Editing a nanobody against a thioredoxin-like protein from Granulosicoccus

A largely helical surface that mixes leucines with charged side chains poses an awkward chemical problem: a binder has to cover nonpolar patches without stranding nearby polar groups away from water. The surface here belonged to a thioredoxin-like fold domain-containing protein from Granulosicoccus, possibly a single domain of it, and the binder was a nanobody (VHH). All structures and outcomes were computed predictions, with no binding measured.

Target sequence: MLPELILYFREGCHLCEDMEQLLGELLEPDTFHLTRVDIDEDPVLRERYNVRVPVLSLVRLSQNRGSETGAHLEPIAVRSIADLPSDDEQIVLSEHFLDLEAVREALASYNRKLLAACTSPAE

Starting nanobody: QVQLQESGGGLVQAGGSLRLSCAASGSISSIDLMGWYRQAPGKEREQVAGITPSGVTNYADSVKGRFTISRDNDTVYLQMNSLKPEDTAVYYCAAYRLPRDLLLPAEIYWGQGTQVTVSS

The predicted pose of the binder on its target:
């Protein structure tokens, strides 16, 4: 399952447009999912992100403790504002400008953790 | 194995213009992003603008609308208009090679820098 990136943005934000375009150009499209979150559609998001946009975050792998047959790490699917991760469930990778090195390193670390979980014995 | 040569810096009065050039040479066939950074005295180096081979651009908020990055083959230009004293810095050209294997680090090449000084 691909890592989930969240782009918190605002309409008319030139830095937000730049960051999204660079993501599409500099990363392979099959290496991540991108969820765009318009902060102006929710008063809580607006208050939290008002002057910070664009903010790019990575949804952390969660331990699936509901499975008694073994521990494995799965991405948290973000399909609506109600499903947005808390601060502890995501890692901010960039604000205002794309920090390409931080993003690449975070995706590599995510994939290493996911691979290790897939090859671990069940217990 | 990638060399970057900047030119076009100098002294200019506020409101003036300069055009910086950066020529890339060496093993340049796989450069994924080129751009400009700047460093003012006592400050950290900051991104100014970047451009991909397909022409997708990125600008710092402080320069958008005044600076234009462009690319002609292996030469990248920065047109700087409406210059302000706060644009005074050493400007560095940078080039990135981005391995498809994310476990390999990005390779970053830097030019020697060119001084831009904007007098009030």

Residues were numbered sequentially along each chain, without an antibody numbering scheme. Each step made an edit to the template, meaning the best design so far. The first template was the starting nanobody, which could not be placed on the target with confidence.

Step 1. The edit was T to K at position 52, in the binder's CDR2, where the threonine had no assignable contacts. With lysine installed, the nanobody was predicted to be an inferior binder. Its placement remained uncertain, so no contact could explain the decline, and the edit was dropped.

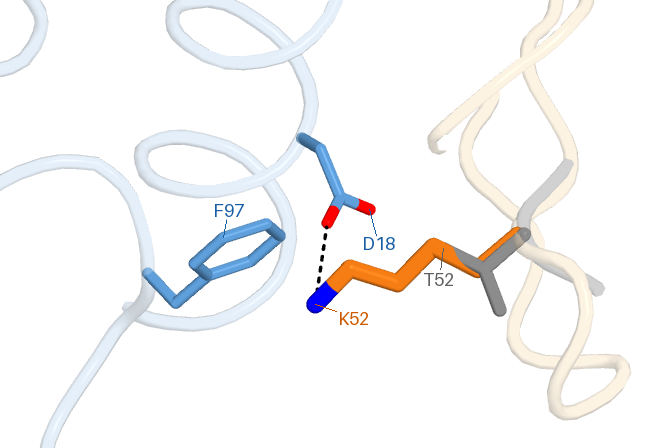
T to K at position 52 near target D18 and F97, with the old binder laid onto the new pose, the old side chain gray, the new one orange and target residues blue. In every panel, a dashed line is a polar contact in that particular model; the text follows the consensus of the predictions, so the two can differ.

Step 2. The edit was L to I at position 104, in CDR3, another residue without a known partner. The isomer probably left the binder holding the target just as tightly, by the prediction. There was still no dependable binding geometry to interpret, and the template stayed.

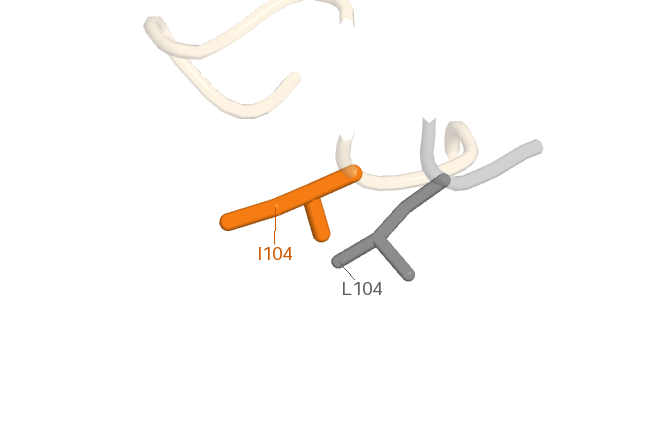
L to I at position 104, with no target residue close enough to draw.

Step 3. The edit was T to K at position 57, in CDR2, where the threonine's contacts were likewise undefined. In the model, the mutant looked like a wash. The added positive charge did not settle the nanobody on the target, and the edit was not kept.

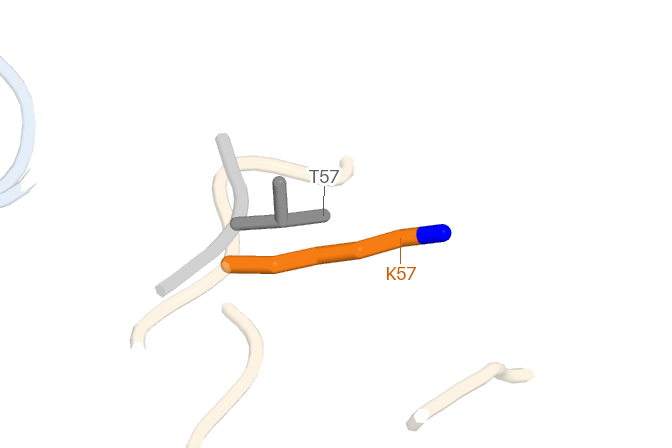
T to K at position 57, with no target residue within drawing range.

Step 4. The edit was N to Q at position 58, in CDR2, where the asparagine had no reliable contacts. With glutamine installed, the nanobody was predicted to be a superior binder. A credible complex emerged, in which binder Q58 lay against target L22, F97 and L98 and hydrogen-bonded to the backbone of target L98. The extra methylene plausibly let the amide reach that backbone while the rest of the side chain covered nonpolar surface. This design became the template.

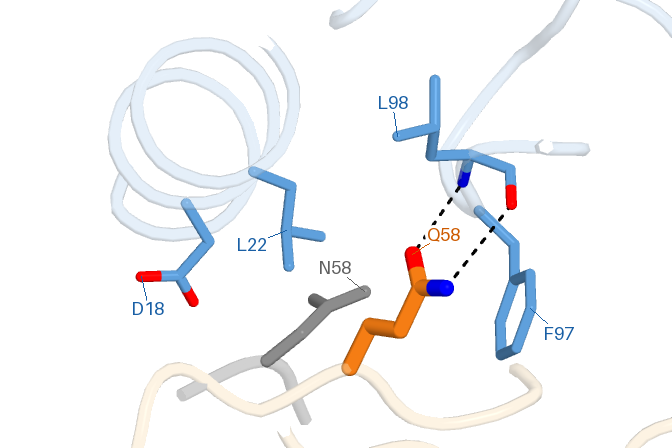
N to Q at position 58, with target D18, L22, F97 and L98.

Step 5. The edit was L to I at position 102, in CDR3, where the leucine rested on target T31, R104 and L107. The swap probably left the binder gripping the target more tightly, according to the model. Isoleucine kept R104 and L107 but released T31. Elsewhere, binder T52 met target E25 and the backbone of binder L103 hydrogen-bonded to target R112, while a salt bridge from binder R100 to target E28 disappeared. Branching nearer the backbone may have reseated the loop. The edit was carried forward.

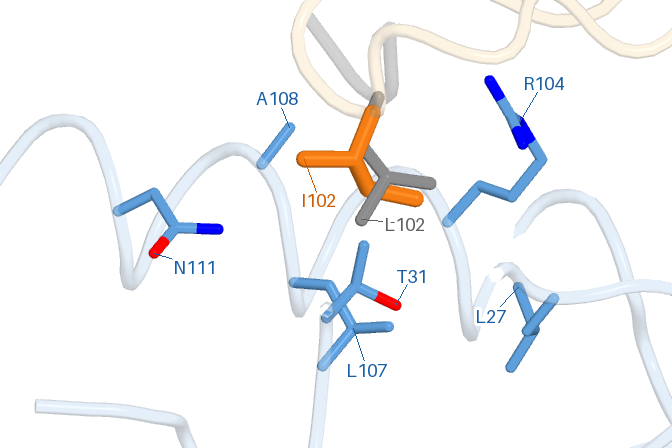
L to I at position 102, with target L27, T31, R104, L107, A108 and N111.

Step 6. The edit was T to A at position 57, where the threonine only grazed target D18. The mutant looked like a wash in the prediction. Alanine made the same glancing contact, suggesting that the threonine's hydroxyl contributed little. The template stayed.

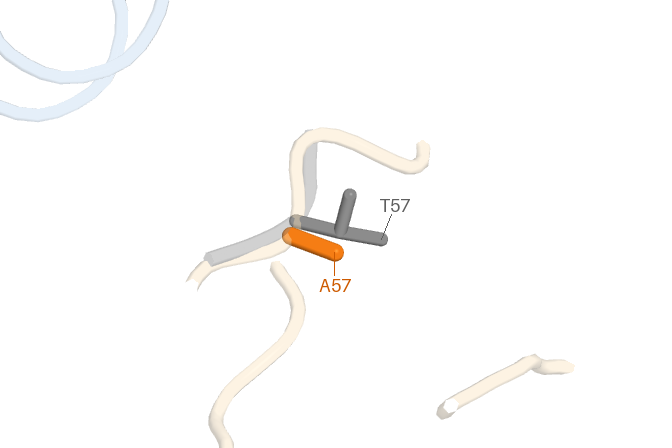
T to A at position 57, with no target residue near enough to show.

Step 7. The edit was L to P at position 103, in CDR3. The leucine leaned on target A108, and its backbone hydrogen-bonded to target R112. With proline installed, the nanobody was predicted to be a far inferior binder, and it could no longer be placed reliably. Proline's ring restricts the backbone and offers less reach than leucine, so it may have distorted this part of the loop and removed packing at once. The edit was dropped.

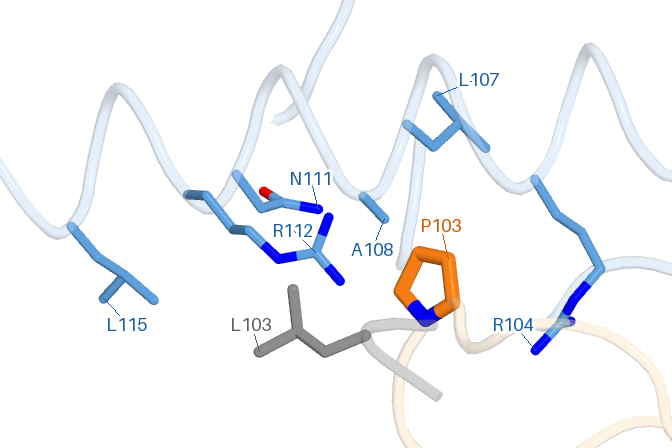
L to P at position 103, with the variant laid onto the earlier design's pose beside target R104, L107, A108, N111, R112 and L115.

Step 8. The edit was L to Y at position 98, in CDR3, where the binder's leucine nestled against target L26, L100 and R104. Binding was probably less tight, as modelled. Tyrosine touched the same residues, and the salt bridge from binder R100 to target E28 returned, so the contacts did not explain the loss. A flat ring may have fitted this spot less well than an aliphatic side chain. The leucine stayed.

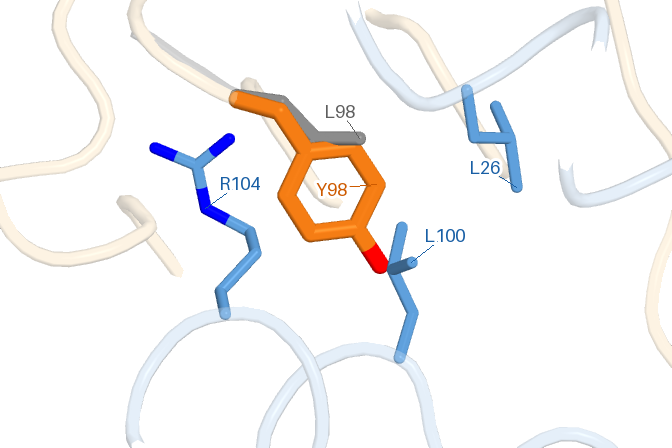
L to Y at position 98, with target L26, L100 and R104.

Step 9. The edit was S to I at position 54, in CDR2, where the serine hydrogen-bonded to target E25. The mutant looked like a large step backward in predicted binding. Isoleucine pressed against E25 without the hydrogen bond, although binder R100 again paired with target E28. The likely cost was crowding a carboxylate with hydrocarbon while removing its hydroxyl partner. The edit was dropped.

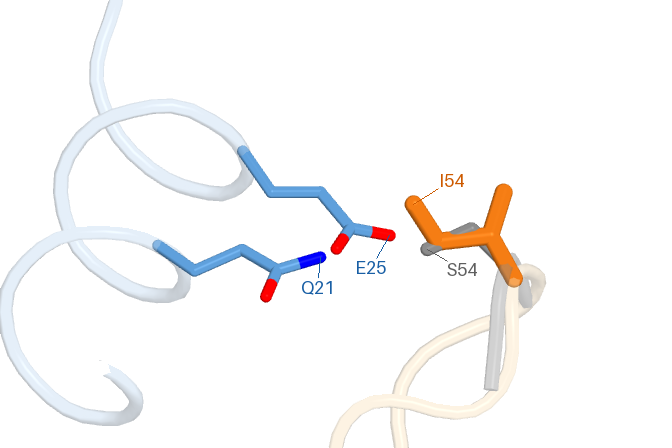
S to I at position 54, with target Q21 and E25.

Step 10. The edit was T to Y at position 57, where the threonine made only its faint contact with target D18. With tyrosine installed, the nanobody was predicted to be an inferior binder. The ring merely brushed D18. The bridge from binder R100 to target E28 reappeared, but binder T52 left target E25 and binder L103 lost its backbone bond to target R112. The bulk may have nudged the binder aside, undoing contacts gained in step 5. The template stayed.

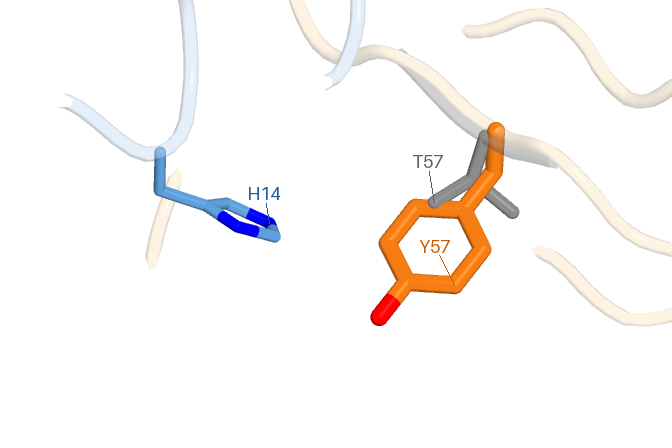
T to Y at position 57, with target H14.

Step 11. The edit was S to T at position 54, replacing the serine that hydrogen-bonded to target E25. Computed binding was probably just as tight. Threonine kept the bond and added some packing against E25. Set beside step 9, this suggested that a branched side chain was acceptable if it stayed small and carried a hydroxyl. The serine was retained.

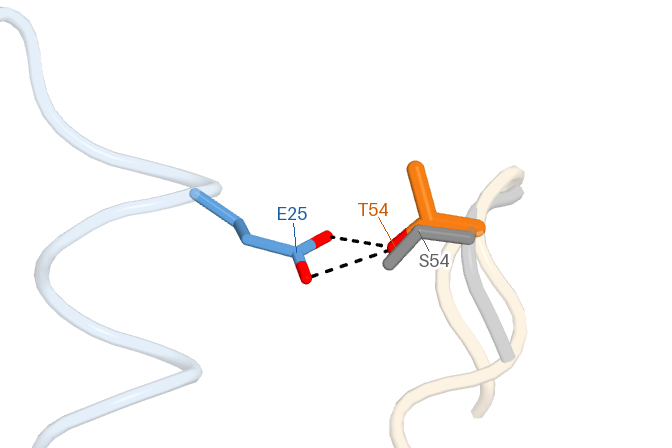
S to T at position 54, with target E25.

Step 12. The edit was L to Y at position 33, in CDR1, where the leucine touched target L26. The mutant looked like an improvement in the model. Tyrosine spanned target L26 and L100, and binder Q47, in the framework, gained a hydrogen bond to target D99. CDR3 contacts shifted too: binder I102 and L103 met target N111, while I102 left target R104 and L107, and binder R100 stopped resting on target E28. The larger ring probably covered the leucine patch more fully. This design became the template.

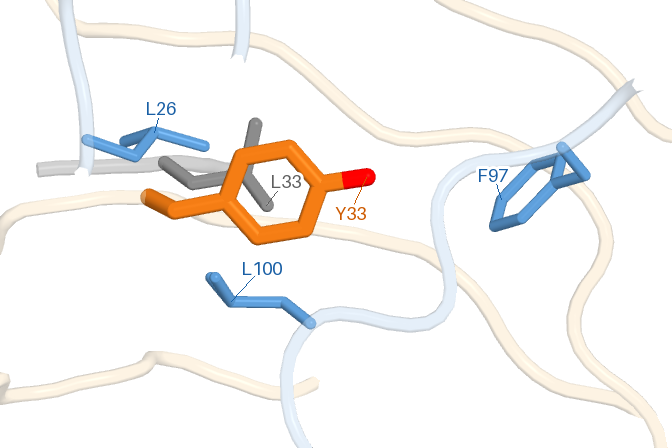
L to Y at position 33, with target L26, F97 and L100.

Step 13. The edit was L to I at position 98, where the binder's leucine now touched target L26 and L100. With isoleucine installed, the nanobody was predicted to be an equivalent binder. The new side chain kept L100 and exchanged L26 for target R104, apparently an even trade. An aliphatic residue of the same size was thus tolerated where tyrosine had fared worse. The template stayed.

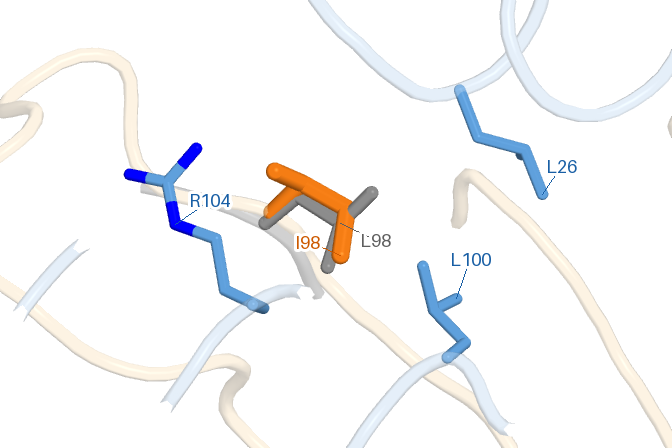
L to I at position 98, with target L26, L100 and R104.

Step 14. The edit was A to L at position 106, in CDR3, where the alanine sat against target R104. The model suggested that the binder probably held on just as tightly. Leucine reached target E101 as well as R104. Binder R100 regained packing on target E28, and binder I102 returned to target R104 and L107. However, binder Y96 lost target E101, and binder I102 and L103 lost target N111. Gains and losses seemed to cancel, and the edit was not kept.

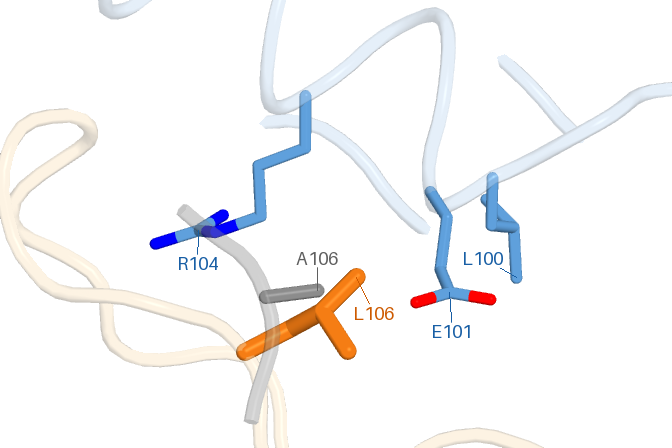
A to L at position 106, with target L100, E101 and R104.

Step 15. The edit was M to I at position 34, in CDR1, where the methionine had no lasting contact with the target. The mutant looked like a wash computationally. Isoleucine had none either, as expected for a position that usually faces the nanobody's core. The template stayed.

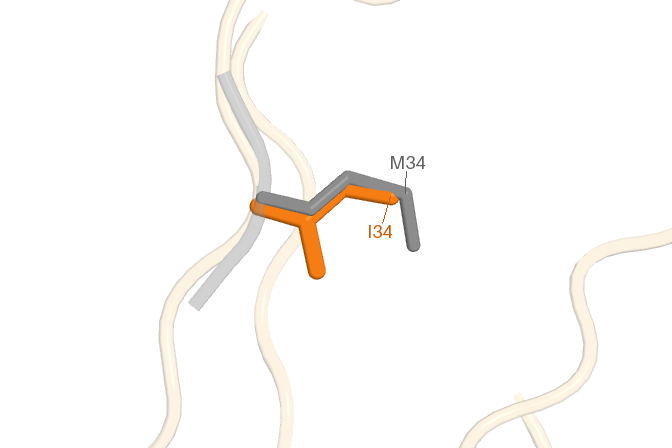
M to I at position 34, with no target residue close enough to appear.

Step 16. The edit was again S to T at position 54, now in the template carrying Y33, where the serine still hydrogen-bonded to target E25. With threonine installed, the nanobody was predicted to be an equivalent binder. Threonine kept that bond, packed against E25 and added a backbone hydrogen bond to it, while binder D61 lost its packing on target H96. Either small hydroxyl residue appeared to serve, and the serine stayed.

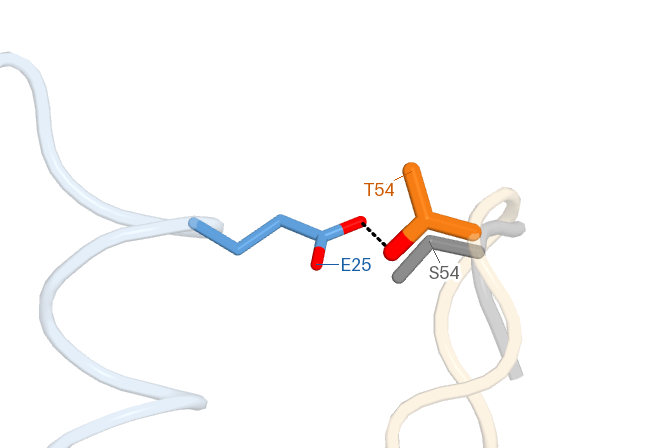
S to T at position 54 in the Y33 template, with target E25.

Step 17. The edit was Q to L at position 58. The glutamine lay on target L22, F97 and L98 and hydrogen-bonded to the backbone of that L98. Predicted binding was probably less tight. Leucine touched target D18, L22 and F97 but lost target L98, having no polar group for its backbone. Binder Q47 also lost its bond to target D99, and binder D61 its bond and packing with target H96. The amide had apparently helped hold this whole target loop against the nanobody. The edit was dropped.

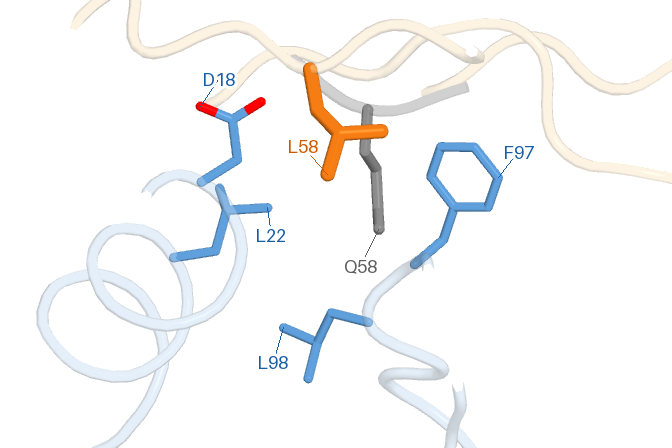
Q to L at position 58, with target D18, L22, F97 and L98.

Step 18. The edit was Q to F at position 58, replacing the same glutamine, with its packing and its bond to the backbone of target L98. The mutant looked like a step backward in the prediction. Phenylalanine, like leucine, touched target D18, L22 and F97 and lost target L98. The bonds from binder Q47 to target D99 and binder D61 to target H96 vanished, as did packing of binder V56 on target L22. More nonpolar surface seemingly could not replace the amide, and the template stayed.

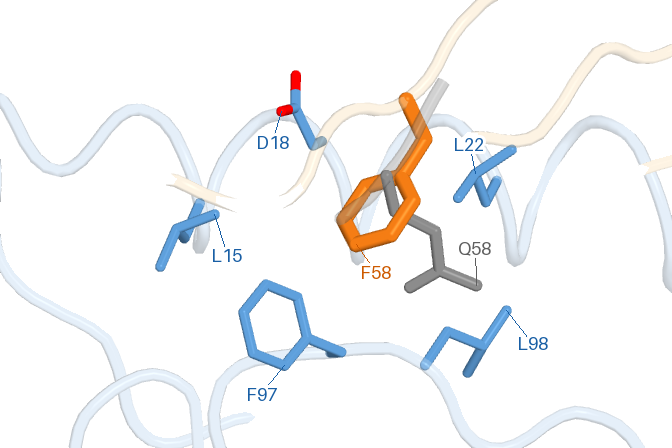
Q to F at position 58, with target L15, D18, L22, F97 and L98.

The best design overall came from step 12 and carried N to Q at position 58, L to I at position 102 and L to Y at position 33. It was predicted to bind far better than the start, with moderate confidence in the modelled interface.

Final nanobody: QVQLQESGGGLVQAGGSLRLSCAASGSISSIDYMGWYRQAPGKEREQVAGITPSGVTQYADSVKGRFTISRDNDTVYLQMNSLKPEDTAVYYCAAYRLPRDILLPAEIYWGQGTQVTVSS

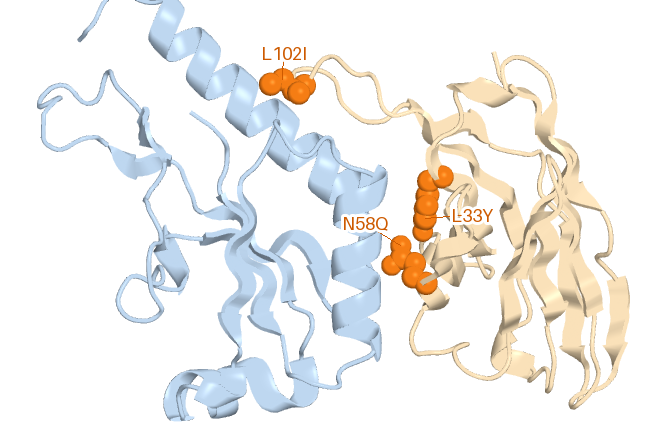
The whole final complex, with the target pale blue, the binder pale orange and side chains that differ from the start as orange spheres.

For this target, the predictions favored nonpolar cover on the leucines, with well-placed hydrogen bonds around it. Target L26 and L100 were best served by tyrosine at binder position 33 and leucine or isoleucine at 98. Binder position 58 called for glutamine, which both packed near target L22 and F97 and reached the backbone of target L98. Target E25 suited serine or threonine at binder position 54, alongside binder T52. Binder Q47 and D61 added bonds to target D99 and H96, though neither was edited directly.

In CDR3, the predictions favored isoleucine at 102 and keeping leucine at 103. The loop's backbone hydrogen-bonded to target R104 through binder P99, D101 and L104, and to target R112 through binder L103, so its shape probably mattered as much as its side chains. They argued against proline at binder position 103, nonpolar replacements at 54 or 58, tyrosine at 57 or 98 and, on weaker structural evidence, lysine at 52. The salt bridge from binder R100 to target E28 was a poor guide, since it returned in several designs predicted to bind worse.